A protein surface that mixes aromatic rings and prolines with charged side chains poses a double problem: a binder must cover the nonpolar groups without stranding polar ones away from water. The site considered here, on the archaeal ferredoxin component of the naphthalene 1,2-dioxygenase/salicylate 5-hydroxylase systems, was of this kind, with ring-rich loops beside strands bearing aliphatic and charged residues.

The target sequence was: MTKFLVDKAVNIPEGKLKNITAAGKEIVIANVKGEYYAINNICTHAGAELHEGVLEGKELICPWHGAKWDVQTGDLIWFPQKLKNQQSYNVLIEGDNVFVEI

The starting design, a 94-residue minibinder, was: MSKKERKKFKKDARRMFKDFLKVLRRKEDKISLEKIERFFDHLYEDVLKKKMPKLFREFMKELKREWKKVKHASKEEQIKVITRLHKKLMKKVR

A model of the two together, with the target as the first chain:
């Protein structure tokens, strides 16, 4: 697995989202009370970009149809249909920097 | 639809709509008809489009007509219209 720089931690404040593209994958990083989590940015329902959604605690609400995703695990929290889970990724904090492993 | 299917659909539809409103209020500077149409068209495809296509078509026509009246209104006025139309639709699902 290779680590990729996301941003300085200060640029992703608590409750905020940051998207990157690395290793051909779109990834959204969420700061939840000082803990950073990463999942695939492309909602498995219809392809919406999740970084444009709403983060409430660990729950990321898809901006198109409101599918609710757990940013810690990538698991579907709620939608009236079953959906394929979002891929999750490990996040590393090294000094002032946030990295994602792909 | 069976009575059980209607109850589940209405419950799920109300929950999805509530979450959709959070997105509109928090993330959208300006609400577009396209985003609203996408919500209703894509989400209800398997239920309303297949089982109640006339109701769905009438709803989408009404949505477009009512949106023209408020497309330049405040976001809060726009949300009130969308919410009223959604409630009206849910009452018509029998």
């Amino acid at each position: 697995m290779t680590k990729f720089l996301v941003d300085k931690a200060v640029n992703i404040p608590e409750g905020k989202l940051k998207n990157i593209t690395a290793a051909g994958k779109e990834i959204v990083i969420a700061n939840v009370k000082g803990e950073y989590y990463a999942i695939n940015n492309i909602c498995t329902h219809a392809g919406a970009e999740l970084h444009e959604g709403v983060l409430e605690g660990k729950e990321l609400i898809c901006p198109w149809h409101g599918a609710k995703w757990d940013v810690q695990t990538g698991d579907l929290i709620w939608f009236p249909q079953k959906l394929k889970n979002q891929q999750s990724y490990n996040v590393l904090i090294e000094g002032d920097n946030v990295f994602v492993e792909i | 639809m069976s009575k059980k299917e209607r109850k589940k659909f209405k419950k799920d539809a109300r929950r999805m709509f509530k979450d959709f409103l959070k997105v509109l209020r928090r993330k959208e500077d300006k609400i577009s008809l396209e985003k609203i149409e996408r919500f209703f068209d894509h989400l209800y495809e398997d239920v309303l489009k297949k089982k109640m296509p006339k109701l769905f078509r009438e709803f989408m026509k009404e949505l477009k007509r009512e949106w023209k009246k408020v497309k330049h209104a405040s976001k809060e006025e726009q949300i009130k219209v969308i919410t009223r139309l959604h409630k009206k639709l849910m009452k018509k699902v029998r």

All complexes were predicted, and effects on binding were computed from them rather than measured.

For the K27→M mutant, predicted binding remained about the same. In a binder loop, K27 had rested against target E52, whereas methionine found no lasting partner. That contact appeared dispensable, and the starting design was retained.

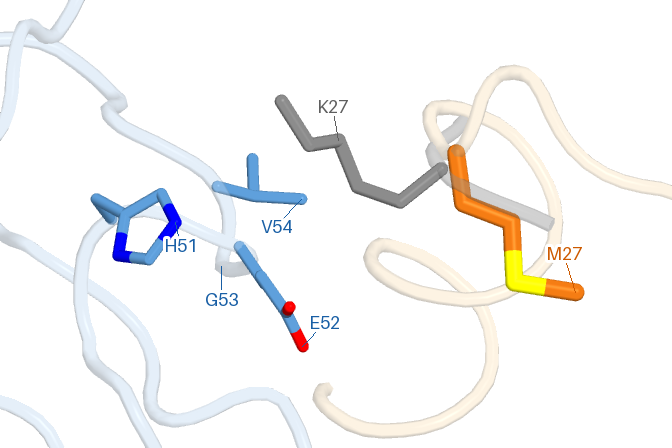
K27→M near target E52, G53 and V54, with the old side chain gray, the new one orange and target residues blue. Each close-up shows one of several predicted models, with close polar atoms joined by dashes; the text follows the consensus of the predictions, so the two can differ.

Carrying R15→I + R38→Y, the binder was predicted to bind less well than the starting design. R15, in helix 1, had lain against target W78, close to the similarly charged K68. R38, in helix 2, had touched target W64 and formed a backbone hydrogen bond to H65. The mutant could not be placed reliably, and neither mutation could be blamed individually.

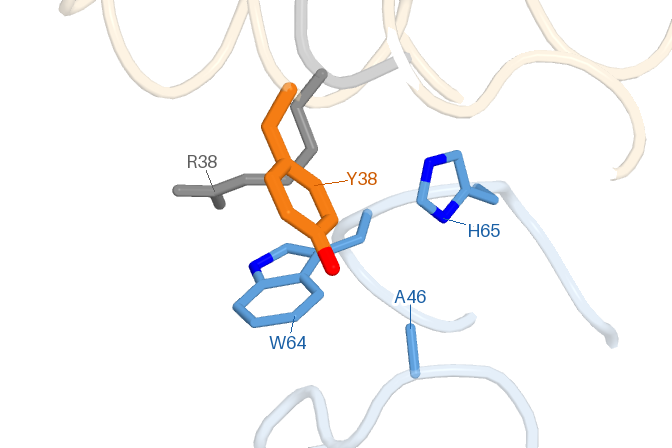
R38→Y beside target A46, W64 and H65.

With K22→A, modelled binding came out weaker than for the starting design. K22, in helix 1, had formed a salt bridge with target E56 despite the nearby positive charge of target K68. Alanine yielded no dependable arrangement of the complex, suggesting that the lysine's attraction had outweighed its repulsion.

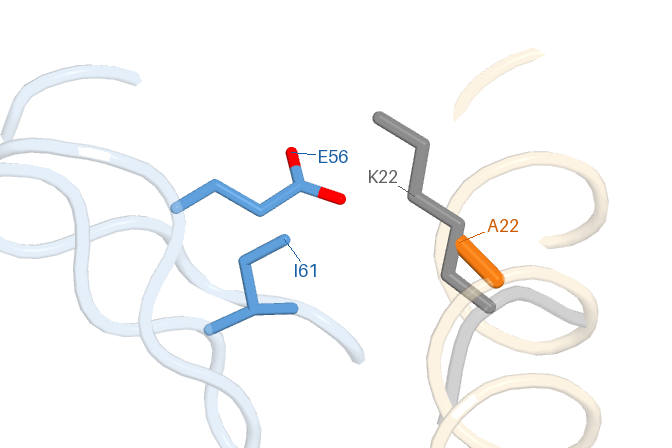
K22→A beside target E56 and I61.

For the D19→N mutant, predicted binding improved greatly. The helix 1 aspartate had formed a salt bridge with target K68; asparagine instead settled against target G66 and hydrogen-bonded to its backbone. An amide can donate a hydrogen bond where a carboxylate cannot, and costs less to bury, which may explain the gain. Binder K22 and H42 also reached target I61 and H45, respectively, while binder D12 left W78. This became the best design so far.

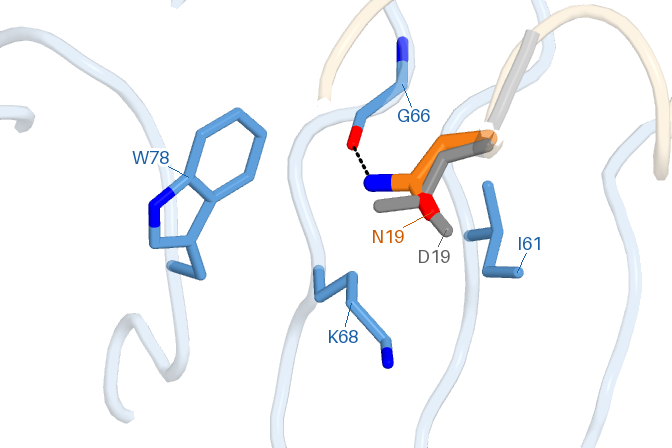
D19→N among target I61, G66, K68 and W78.

Carrying H42→F + D46→W, the binder improved further in computed binding. Loop residue H42 had touched target H45 and H65, hydrogen-bonding to the former. Phenylalanine gave up that bond but kept both neighbours and added F79 and Q81, plausibly a good match of a nonpolar ring to a ring-rich patch. In helix 3, where D46 had lacked a steady partner, tryptophan met target P80 and Q81, and elsewhere binder D12 regained W78. Both mutations were carried forward, their separate contributions unresolved.

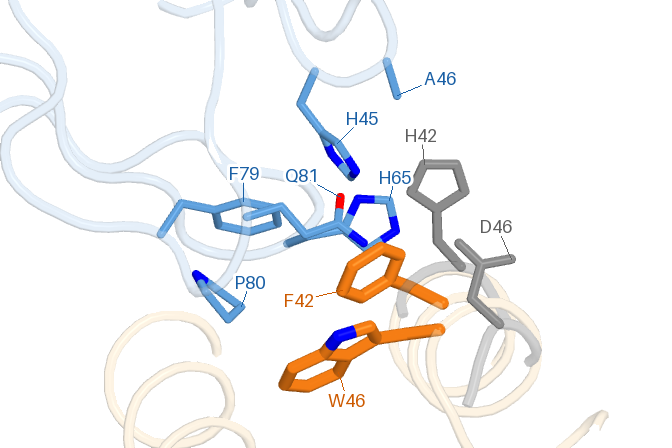
H42→F + D46→W with target H45, H65, F79, P80 and Q81.

With N19→L + R26→E, predicted binding fell below that of the best design so far. Leucine touched target I61, G66, K68 and W78 but lost the hydrogen bond to G66. Further along helix 1, glutamate preserved the arginine's contact with target V54 while placing a negative charge near target E56. Either the missing bond or the repulsion could have outweighed the broader packing.

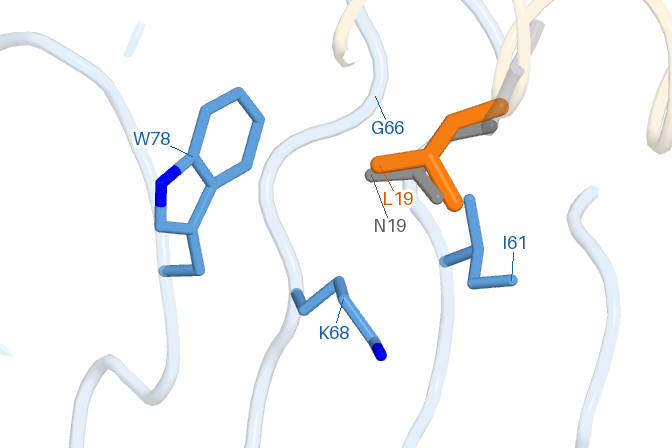
N19→L among target I61, G66, K68 and W78.

For the D12→L mutant, modelled binding deteriorated sharply. D12, in helix 1, had leaned on target W78 and P80, neighbours that might seem to suit leucine. No reliable placement of the mutant emerged, however, leaving the cause unclear.

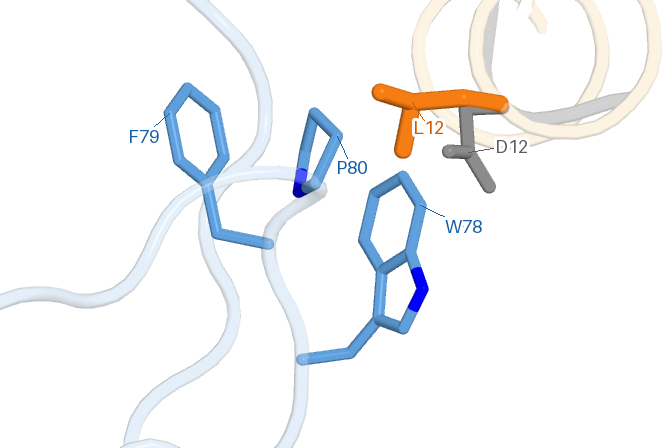
D12→L, laid onto the earlier design's pose, near target W78, F79 and P80.

Carrying W46→A, the binder was predicted to surpass the best design so far, and the mutation was kept. The tryptophan's contacts with target P80 and Q81 disappeared, as did that of binder D12 with W78, but binder F42 now reached P80. The bulky indole may have obstructed the phenylalanine. The earlier gain thus probably came from F42, although removal of D46 could also have contributed.

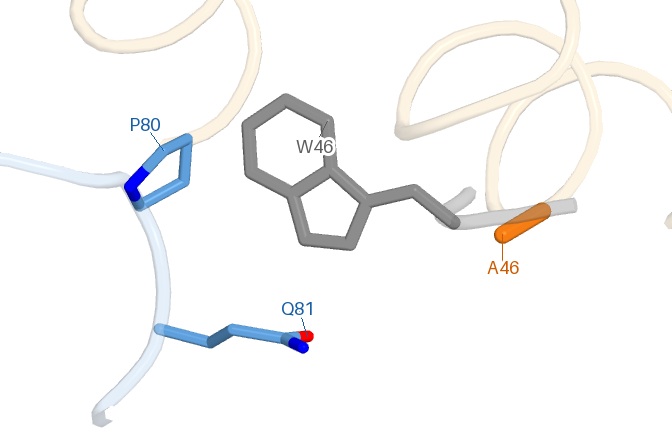
W46→A beside target P80 and Q81.

With V23→L, computed binding came out far weaker. The helix 1 valine had fitted against target V54 and P63. Leucine retained both and added G53, but binder N19 lost its packing against target G66. The longer side chain may have propped the helix away from a more valuable interaction.

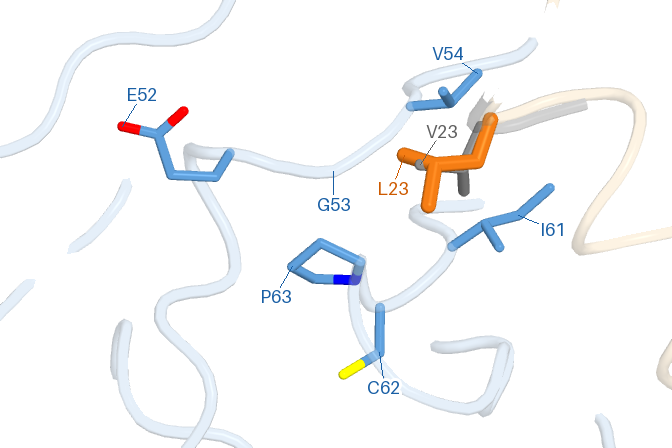
V23→L facing target G53, V54, I61 and P63.

For the E45→G + M52→Q mutant, predicted binding declined. Neither position, in helix 3 and a loop respectively, consistently touched the target before or after. Nevertheless, binder V23 lost target V54, and binder F42 lost P80 and Q81. An indirect effect on the fold seemed plausible, since glycine tends to destabilize helices and glutamine is more polar than methionine.

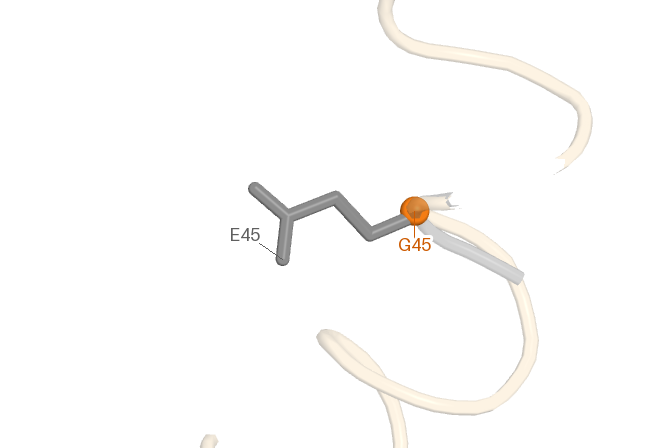
E45→G, with no target residue close enough to be drawn.

Carrying R15→K, the binder was essentially unchanged in modelled binding. Lysine lay against target W78 as arginine had, and binder N19 picked up target I61. Either long, positively charged side chain apparently suited the indole ring, and R15 was retained.

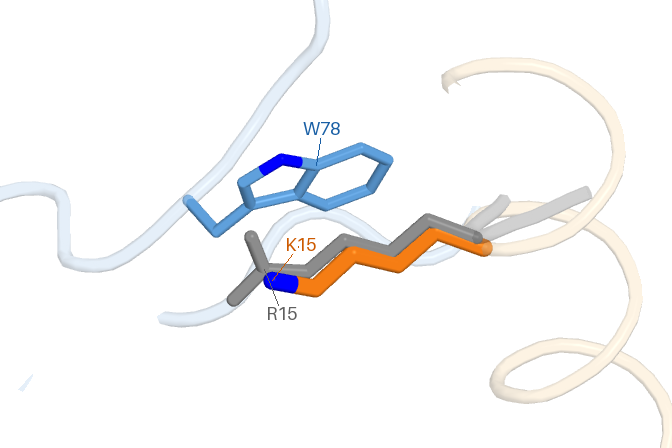
R15→K beside target W78.

With D29→A, predicted binding came out about equal to that of the best design so far. The loop aspartate had been near the negative charge of target E52, while alanine made no persistent contact. Any repulsion was presumably weak, perhaps screened by water, and the mutation was not adopted.

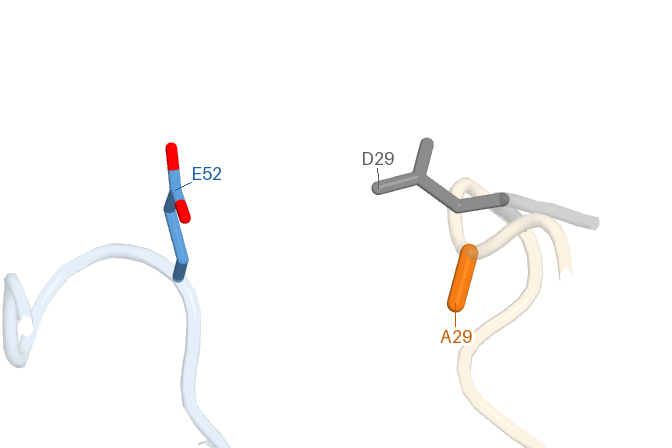
D29→A near target E52.

For the R15→I + F42→I mutant, computed binding worsened greatly. I15 still touched target W78, but I42 kept only target H45 and H65, losing F79, P80 and Q81. The reduced reach at position 42 offered a likely explanation, although the loss of a cation beside W78 could not be excluded.

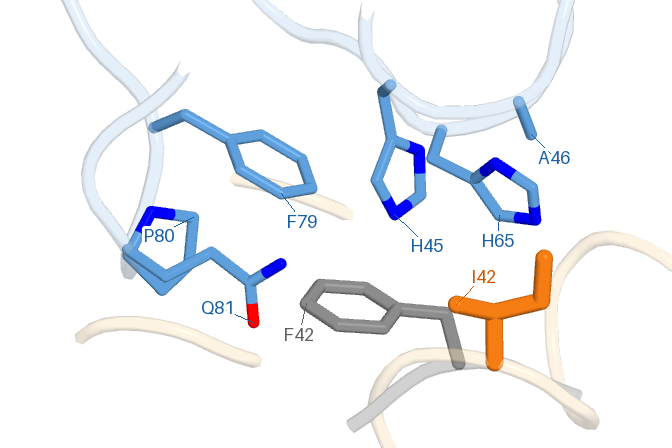
F42→I with target H45, H65, F79, P80 and Q81.

Carrying K8→Y, the binder was severely impaired in predicted binding. K8, in helix 1, had only grazed target P80, and tyrosine found no stable partner. Binder K22 lost target I61 and binder F42 lost P80, hinting at a shifted interface, but these changes scarcely explained so large an effect.

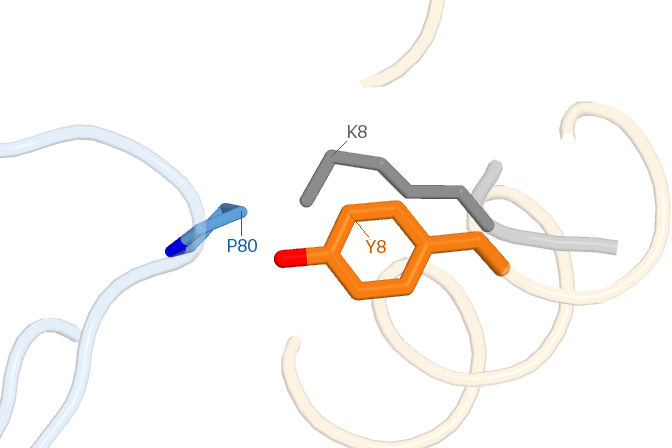
K8→Y near target P80.

With V23→Y, modelled binding came out weaker than for the best design so far. Tyrosine kept the valine's contact with target P63 but lost V54. Target I61 now met binder N19 instead of K22, and binder K27 reached target G53. As with leucine, extra bulk seemed to disturb the seating of helix 1.

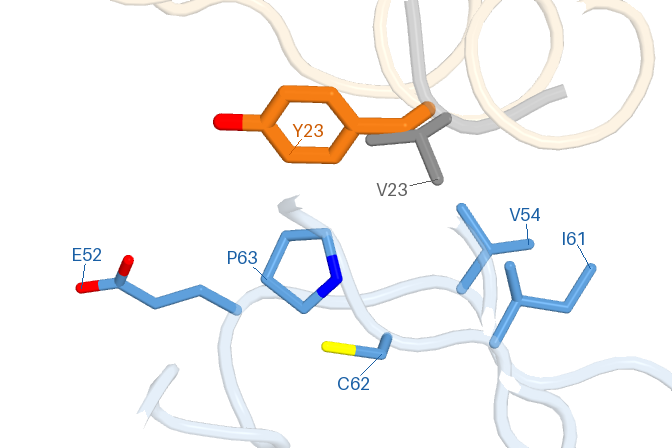
V23→Y facing target V54, I61 and P63.

For the R38→Y mutant, predicted binding deteriorated greatly. Tyrosine preserved the contact with target W64 and the backbone hydrogen bond to H65, and even added packing against H65, so the contacts did not account for the result. Arginine's charge or flexibility may have mattered. This mutation might also have contributed to the earlier decline with R15→I + R38→Y.

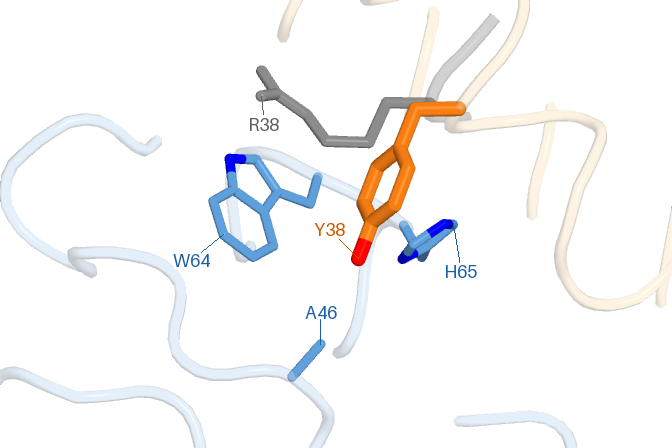
R38→Y beside target A46, W64 and H65.

The best design overall combined D19→N + H42→F + D46→A and was predicted to bind far better than the starting design, with a confidently modelled interface.

Its sequence was: MSKKERKKFKKDARRMFKNFLKVLRRKEDKISLEKIERFFDFLYEAVLKKKMPKLFREFMKELKREWKKVKHASKEEQIKVITRLHKKLMKKVR

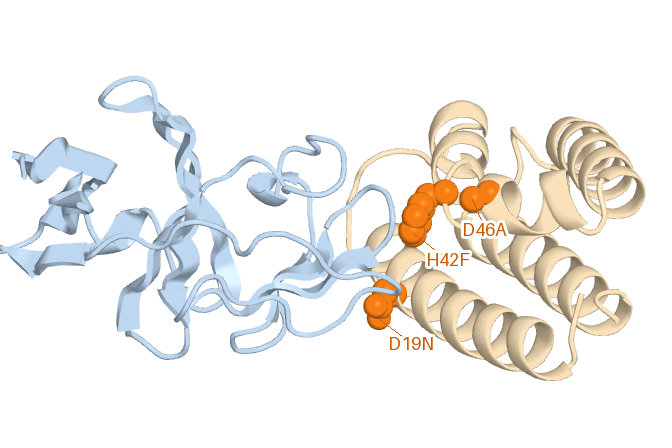
The whole final complex, with the target pale blue, the binder pale orange and the side chains that differ from the start as orange spheres.

Taken together, the predictions favored a neutral amide at binder position 19, hydrogen-bonded to the backbone of target G66, and a phenylalanine at 42 spanning target H45, H65, F79, P80 and Q81, with a small residue at 46. Along helix 1, they favored a compact valine at 23 against target V54 and P63, a lysine at 22 paired with target E56, and aspartate over leucine at 12 beside target P80, while accepting arginine or lysine at 15 against target W78. At 38, beside target W64 and H65, they preferred arginine to tyrosine. The charges at binder positions 27 and 29 appeared to matter little. The models disfavored added bulk at 23 and 46, tyrosine at 8 and, less certainly because they arose only in pairs, leucine at 19, glutamate at 26, isoleucine at 15 or 42, glycine at 45 and glutamine at 52.